Mutating a nanobody against a DUF7683 protein

The target was a DUF7683 domain-containing protein from Pseudochrobactrum.

Target sequence: MSGNVDYSAITWSVEIYEKDGDKFIKEYVIDKVSVSDIRRILNKNTYDSIFDTYFFDEEMANFFQNYIDEKIDLSKYDYFFGGYRK

Starting nanobody, numbered sequentially along the chain: QVQLVESGGGLVQTGDSLRLSCAASGRTKYTRVMGWFRQAPGKERELVAAIRFLDDSTYYADFAKGRFTISRDNAKNMLYLRMSSLKPEDTAVYYCAAKAFSAKDYSPEFFQYWGQGTQVTVSS

The predicted pose of the binder on its target:
Amino acid sequence: MSGNVDYSAITWSVEIYEKDGDKFIKEYVIDKVSVSDIRRILNKNTYDSIFDTYFFDEEMANFFQNYIDEKIDLSKYDYFFGGYRK
Amino acid sequence: QVQLVESGGGLVQTGDSLRLSCAASGRTKYTRVMGWFRQAPGKERELVAAIRFLDDSTYYADFAKGRFTISRDNAKNMLYLRMSSLKPEDTAVYYCAAKAFSAKDYSPEFFQYWGQGTQVTVSS
């Protein structure tokens, strides 16, 4: 059922915004993150869609820090995780 | 968290114009893209137009180019679709949709907020 989705066609990324004014800062493409790790951090089983947009909490920040070269600072920025098909 | 309510649908004649409106409420400050989709009986829901809030860029499906215009009023949390030169094949339920991600993939599976739809019927 959910296994019919071709996840190899999905680009995963993090979008970063200033907290005030919603100014876009940048996008980080998240390479080599597995779908199983994404489901674990989002608390989504194999029947759940994972194509929503997910606002960072501290647990997500700790996980995605492994993929992002610069320090994640939830006090200064809003971070959103999502996917798209190229 | 975001509620979307469409209005402005109805029965019109071929060649008429019609403007759809979508009122957004709730946690709208994180909305990055809004769009219009439509679904005719027995068909899949399809993109009509989208507007990206970051840069106000717009995207139109091929059938909509030159006939439909998407626009928004940020102060009023309103999204609009002006439809002109309407044809019977434009008959559908029209849905307002929103997502909190700026990426330019406007496939319906990436939109998380949906209105209940407004019927547009174009008679010959």
């Amino acid at each position: 059922m959910s296994g019919n989705v071709d996840y190899s066609a999905i680009t995963w990324s993090v979008e970063i915004y200033e907290k005030d004014g919603d100014k876009f800062i940048k996008e980080y493409v998240i390479d080599k993150v597995s779908v199983s790790d994404i489901r674990r951090i989002l608390n989504k089983n194999t029947y759940d869609s994972i194509f929503d947009t997910y606002f960072f909490d501290e647990e997500m920040a700790n996980f995605f820090q492994n993929y992002i070269d610069e320090k994640i600072d939830l006090s200064k920025y809003d971070y959103f995780f999502g996917g798209y098909r190229k | 968290q975001v509620q979307l309510v469409e209005s402005g649908g109805g029965l019109v004649q071929t060649g008429d114009s019609l403007r759809l409106s979508c009122a957004a409420s709730g946690r709208t400050k994180y909305t990055r893209v809004m769009g219009w989709f439509r679904q005719a009986p027995g068909k899949e829901r399809e993109l009509v137009a989208a507007i990206r809030f970051l840069d106000d860029s717009t995207y139109y499906a091929d059938f909509a180019k030159g006939r439909f215009t998407i626009s928004r009023d940020n102060a009023k949390n309103m999204l609009y679709l002006r439809m002109s030169s309407l044809k019977p094949e434009d008959t559908a339920v029209y849905y307002c949709a929103a997502k909190a991600f700026s990426a330019k993939d406007y496939s319906p599976e990436f939109f998380q907020y949906w209105g209940q739809g407004t019927q547009v019927t174009v008679s010959s």

Every structure and outcome here came from a computational model and remains unchecked by experiment.

The first candidate combined R32M in CDR1 with F101H in CDR3, and it ranked lower than the starting design. The binder's Arg32 had formed a salt bridge with target Asp22, while its Phe101 lay against target Glu15, Thr53 and the Phe80 to Gly82 strand. Methionine has no charge and histidine is more polar than phenylalanine, so either could have hurt. The model found no reliable binding pose.

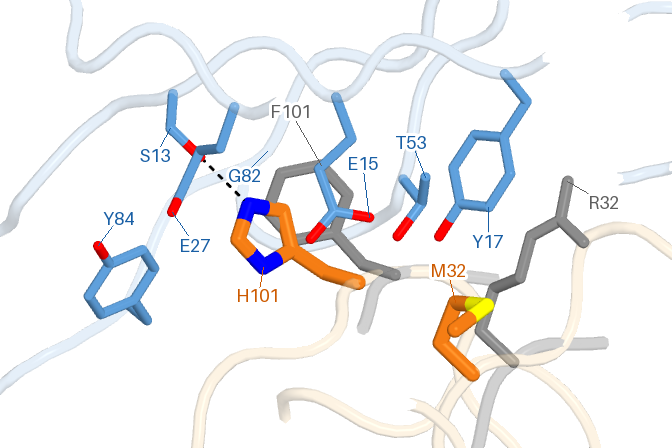
F101H and R32M near target Glu15, Tyr17 and Thr53, with old side chains in gray, new ones in orange and target residues in blue. Here and below, any dashes link polar atoms that lie close in one sampled model; a bond that most other predictions lack is treated as absent in the text.

With R32K and K104R (CDR3), the predicted effect was negative. Both kept a positive charge, but lysine may not reproduce the way arginine's flat tip met target Tyr17 and Asp22. The binder's Lys104 had no consistent contact, which made R32K the likelier cause, though the uncertain pose left that open.

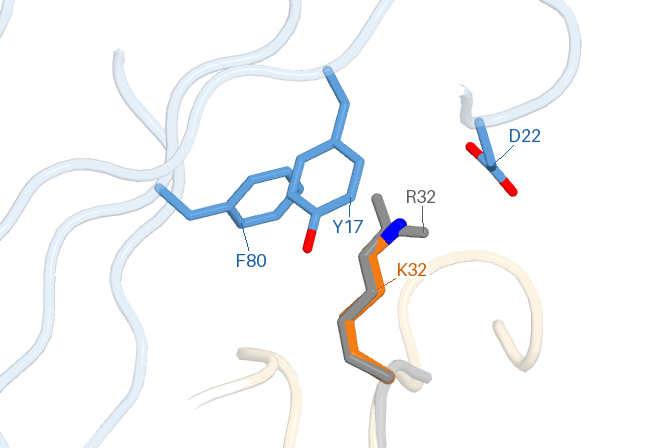
R32K overlaid on the earlier design's pose, beside target Tyr17, Asp22 and Phe80.

F101L with S102N, neighbors in CDR3, ranked lower. Leucine removed the aromatic ring that had rested on the target's strand. Asparagine enlarged a serine that had hydrogen bonded to target Tyr17 and, through its backbone, to Glu15. The complex could not be modelled dependably, and the two effects could not be separated.

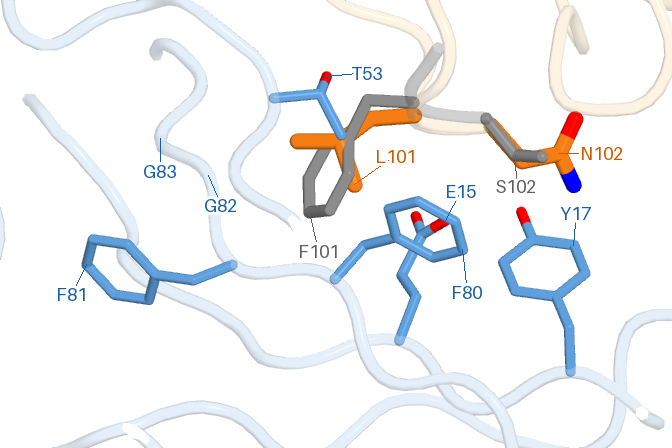
F101L and S102N with target Glu15, Tyr17, Thr53 and Phe80 to Gly83.

Pairing Y30V in CDR1 with S102G had a negative predicted effect. The binder's Tyr30 had leaned on target Phe80, which a short valine might not reach, and glycine removed the serine hydroxyl. No clear pose emerged, so the starting design stayed in place.

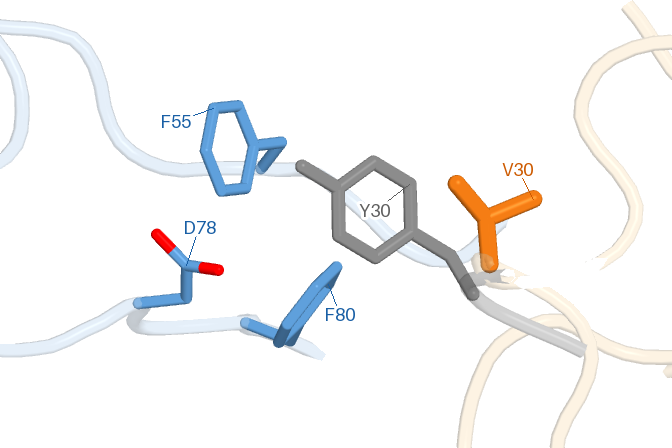
Y30V superimposed on the earlier design's pose, near target Phe55, Asp78 and Phe80.

K29R in CDR1 and D105E in CDR3 together ranked much higher. The binder's Lys29 had only grazed target Asp22, whereas Arg29 formed a salt bridge with target Asp78. Glu105 kept the aspartate's contact with target Tyr84 and its hydrogen bond to the Arg85 backbone, and the binder's Phe101 gained a backbone hydrogen bond to target Thr53. The new charge pair was a plausible reason, but neither mutation was tested alone. This became the best design so far, and both were carried forward.

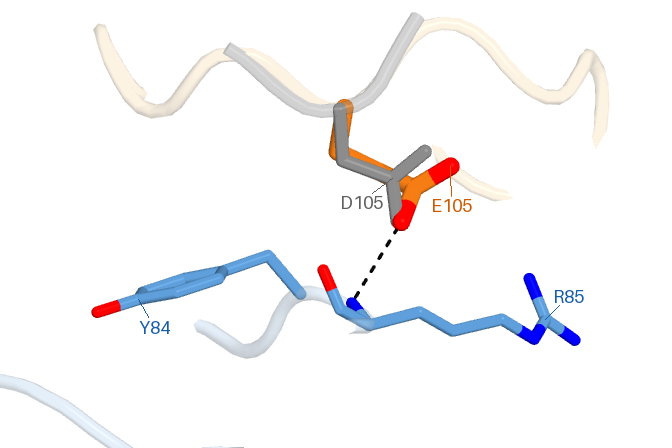
D105E beside target Tyr84 and Arg85.

For E109W in CDR3, the predicted effect was negative. The binder's Glu109 had touched target Phe51 and made a salt bridge with Arg85. Tryptophan gave up both and settled against target Val5, apparently too little in return.

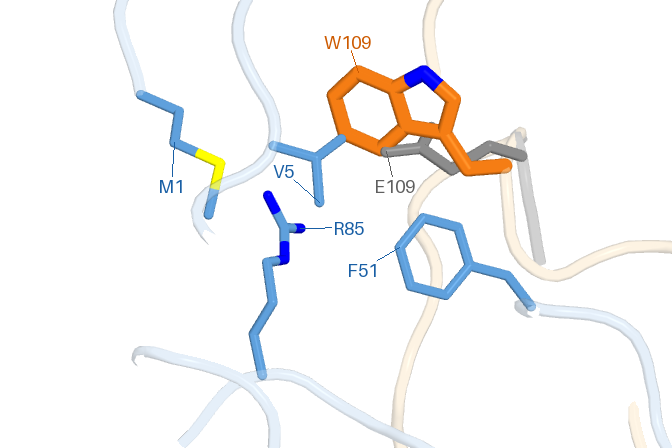
E109W among target Met1, Val5, Phe51 and Arg85.

R32Y with S102N ranked far below the best design so far. Tyrosine might still have touched target Tyr17 and Phe80, as the arginine now did, but it could not form a salt bridge with Asp22. Asparagine may also have disturbed the serine's hydrogen bonds. The model could not place this binder with confidence.

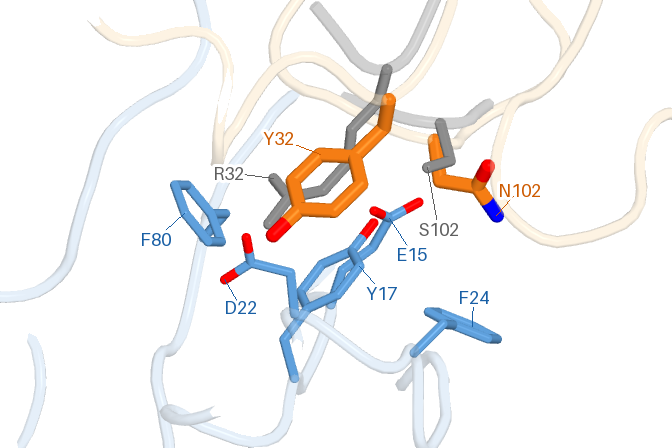
R32Y and S102N near target Glu15, Tyr17, Asp22 and Phe80.

Tested alone, S102G had a strongly negative predicted effect. It left no convincing pose, showing how much the model depended on this serine. Glycine probably cost the hydrogen bond to target Tyr17 and loosened the backbone that met Glu15.

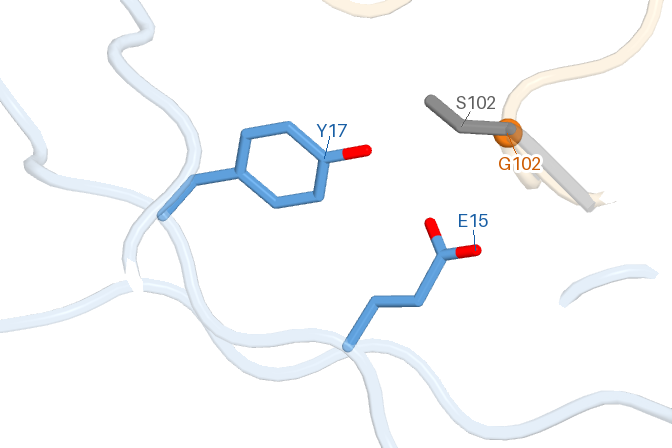
S102G next to target Glu15 and Tyr17.

S102E also ranked much lower. Glutamate put a longer, negatively charged side chain where serine had sat beside target Glu15, so crowding and repulsion were both plausible, although no trustworthy pose was available to check.

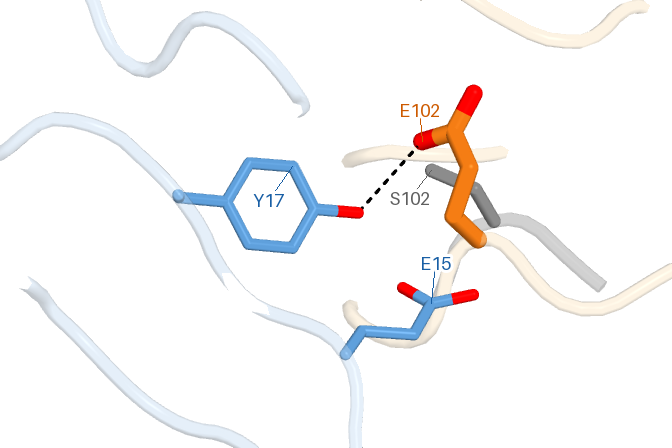
S102E with target Glu15 and Tyr17.

L54W in CDR2 ranked far lower. Tryptophan rested on target Phe24 just as leucine had. Elsewhere, the binder's Ser102 gained a hydrogen bond to target Glu15 and its Gln112 lost one to target Asp52. The bulkier ring may have shifted the binder, but these contacts did not explain so large a drop.

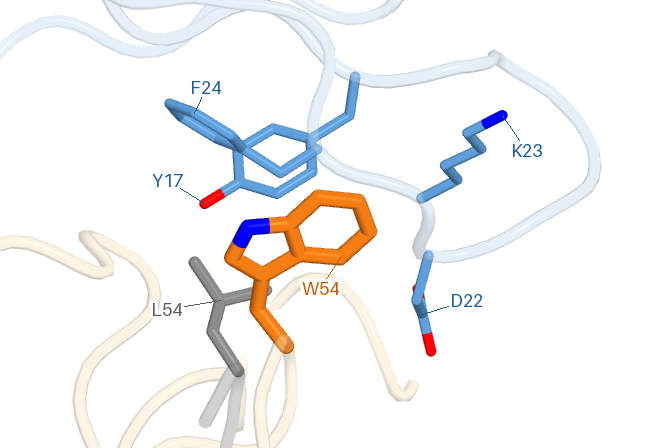
L54W near target Tyr17, Asp22, Lys23 and Phe24.

When S107H and E109W were combined in CDR3, the predicted effect was positive. The binder's Ser107 had hardly reached target Arg85, while histidine packed against it, as Glu105 now did too. Trp109 again sacrificed the salt bridge, but this time it touched target Phe51 as well as Val5. These gains seemed to outweigh the binder's Gln112 losing hydrogen bonds to target Asp52 and the Phe51 backbone. Since E109W alone had ranked lower, S107H made the difference in this pairing, perhaps by taking over the contact with Arg85. Both mutations were kept.

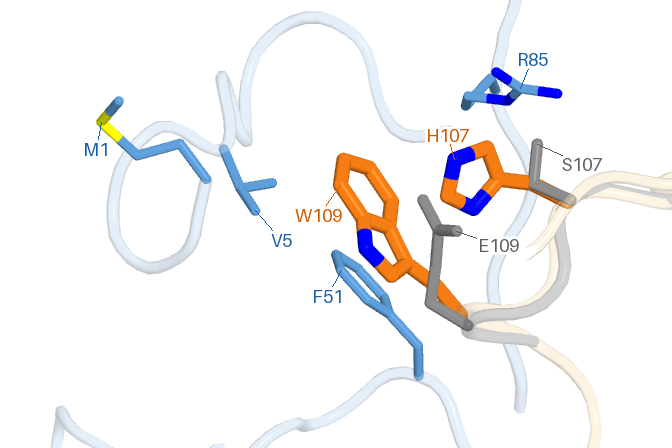
E109W and S107H with target Met1, Val5, Phe51 and Arg85.

R32D with E105R ranked much lower than this new best design. Each reversed a charge in a salt bridge: the binder's Arg32 had paired with target Asp22, and its Glu105 by now paired with target Arg85. Like charges facing each other could explain why no reliable pose was found.

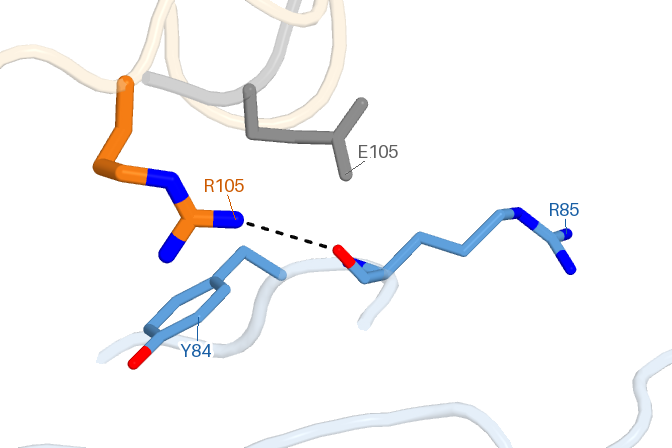
E105R beside target Tyr84 and Arg85.

The predicted effect of R29G with F110V (CDR3) was strongly negative. Glycine removed the side chain that paired with target Asp78. Valine replaced a ring that had lain against target Phe51, Gly83, Tyr84 and Arg85, and was probably too small to cover that surface. The pose became uncertain, and either loss could have been responsible.

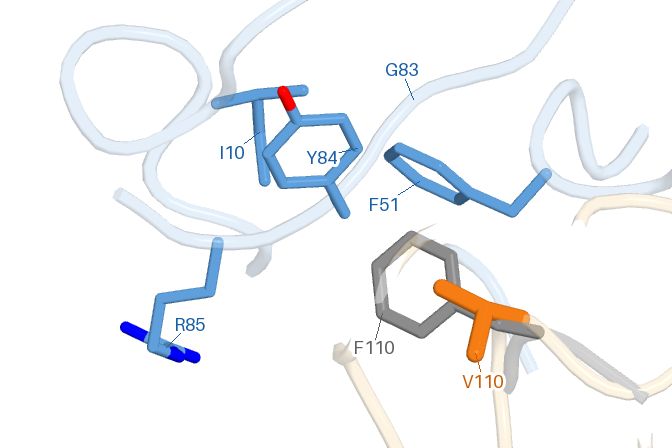
F110V among target Ile10, Phe51, Gly83, Tyr84 and Arg85.

Q112R in CDR3 ranked higher. The binder's glutamine had touched target Asp52 and hydrogen bonded to Thr53. Arginine let go of Thr53 but formed a salt bridge with Asp52, suggesting that an opposite charge suited this acidic loop better than a neutral amide. The mutation joined the best design so far.

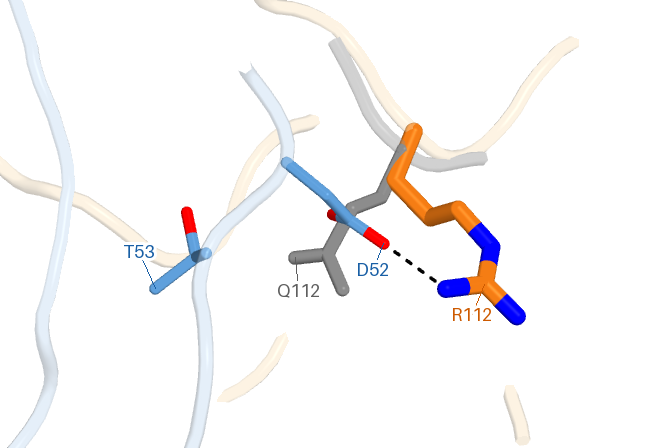
Q112R with target Asp52 and Thr53.

Combining F101I with H107L had a large negative predicted effect. Branched isoleucine was probably a poor substitute for a flat ring lying over target Gly82 and its neighbors, and leucine replaced the histidine that had met target Arg85. Without a dependable pose, neither could be singled out.

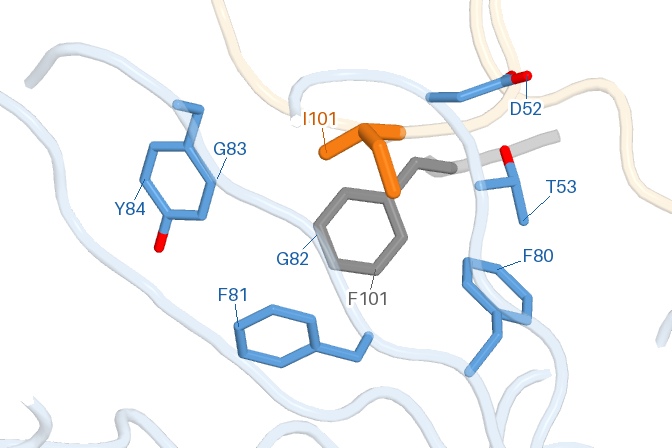
F101I near target Thr53, Phe80, Phe81 and Gly82.

A103N in CDR3 ranked far lower. Asparagine kept alanine's backbone hydrogen bond to target Glu15 and its contact with Tyr84, and the binder's Arg29 even picked up target Phe55. The contacts offered no explanation, though a larger polar group may have fitted poorly here.

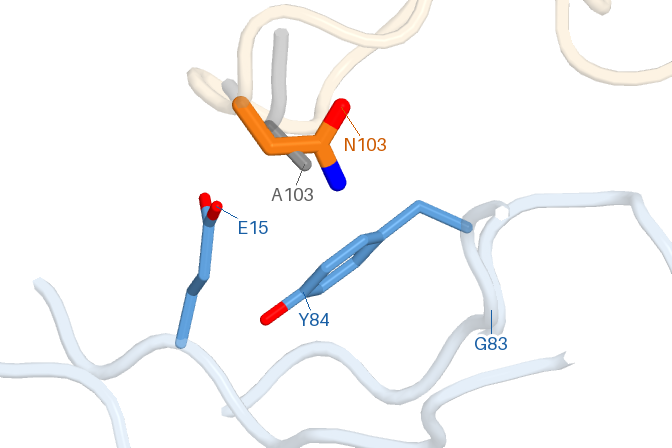
A103N beside target Glu15, Gly83 and Tyr84.

R32Q together with L54Y gave a strongly negative predicted effect. Glutamine stayed against target Tyr17 but lost the salt bridge with Asp22, while tyrosine kept leucine's contact with target Phe24. The binder's Ser102 gained a hydrogen bond to target Glu15, as it had with L54W. Both the missing charge and the larger ring may have contributed.

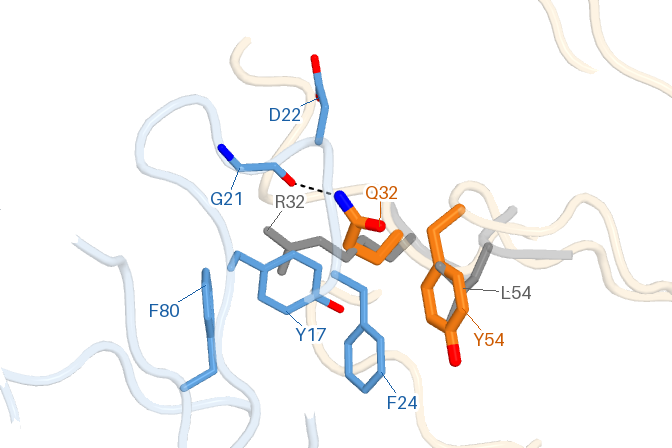
R32Q and L54Y near target Tyr17, Asp22 and Phe24.

The best design overall carried K29R, D105E, S107H, E109W and Q112R. It ranked far higher than the start, and its interface was predicted with confidence.

Final sequence: QVQLVESGGGLVQTGDSLRLSCAASGRTRYTRVMGWFRQAPGKERELVAAIRFLDDSTYYADFAKGRFTISRDNAKNMLYLRMSSLKPEDTAVYYCAAKAFSAKEYHPWFFRYWGQGTQVTVSS

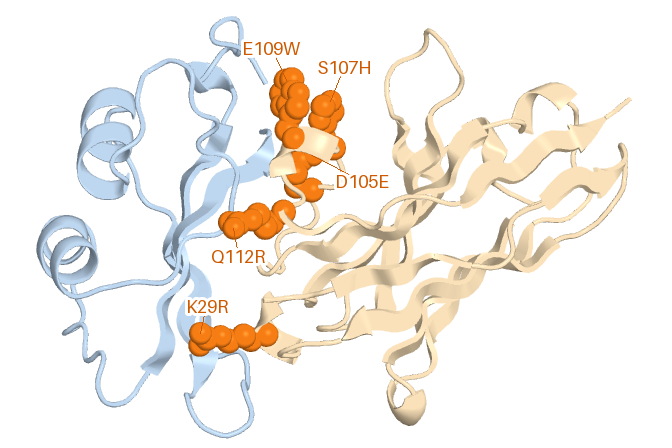
The final complex, with the target in pale blue, the binder in pale orange and side chains that differ from the start as orange spheres.

Overall, the predictions favored a CDR3 core of Phe101, Ser102, Ala103 and Phe110 in the binder. The aromatic rings covered the target's Phe80 to Arg85 strand, while the small residues between them made backbone hydrogen bonds to target Glu15, with the serine also bonding to Tyr17. Evidence for the serine and alanine came from single mutations, whereas the rings were only changed in pairs with other residues.

Around that core, the model preferred complementary charges: binder arginines at 29, 32 and 112 facing target Asp78, Asp22 and Asp52, and Glu105 facing target Arg85. It also favored the binder's Leu54 against target Phe24, and accepted Trp109 against target Met1, Val5 and Phe51 when His107 lay on Arg85.

The predictions argued against replacing the binder's Ser102, enlarging Ala103, putting a bulky aromatic at 54 or introducing Trp109 alone. Every candidate that replaced Arg32, Phe101 or Phe110 also ranked lower, including the one with a seemingly conservative lysine at 32.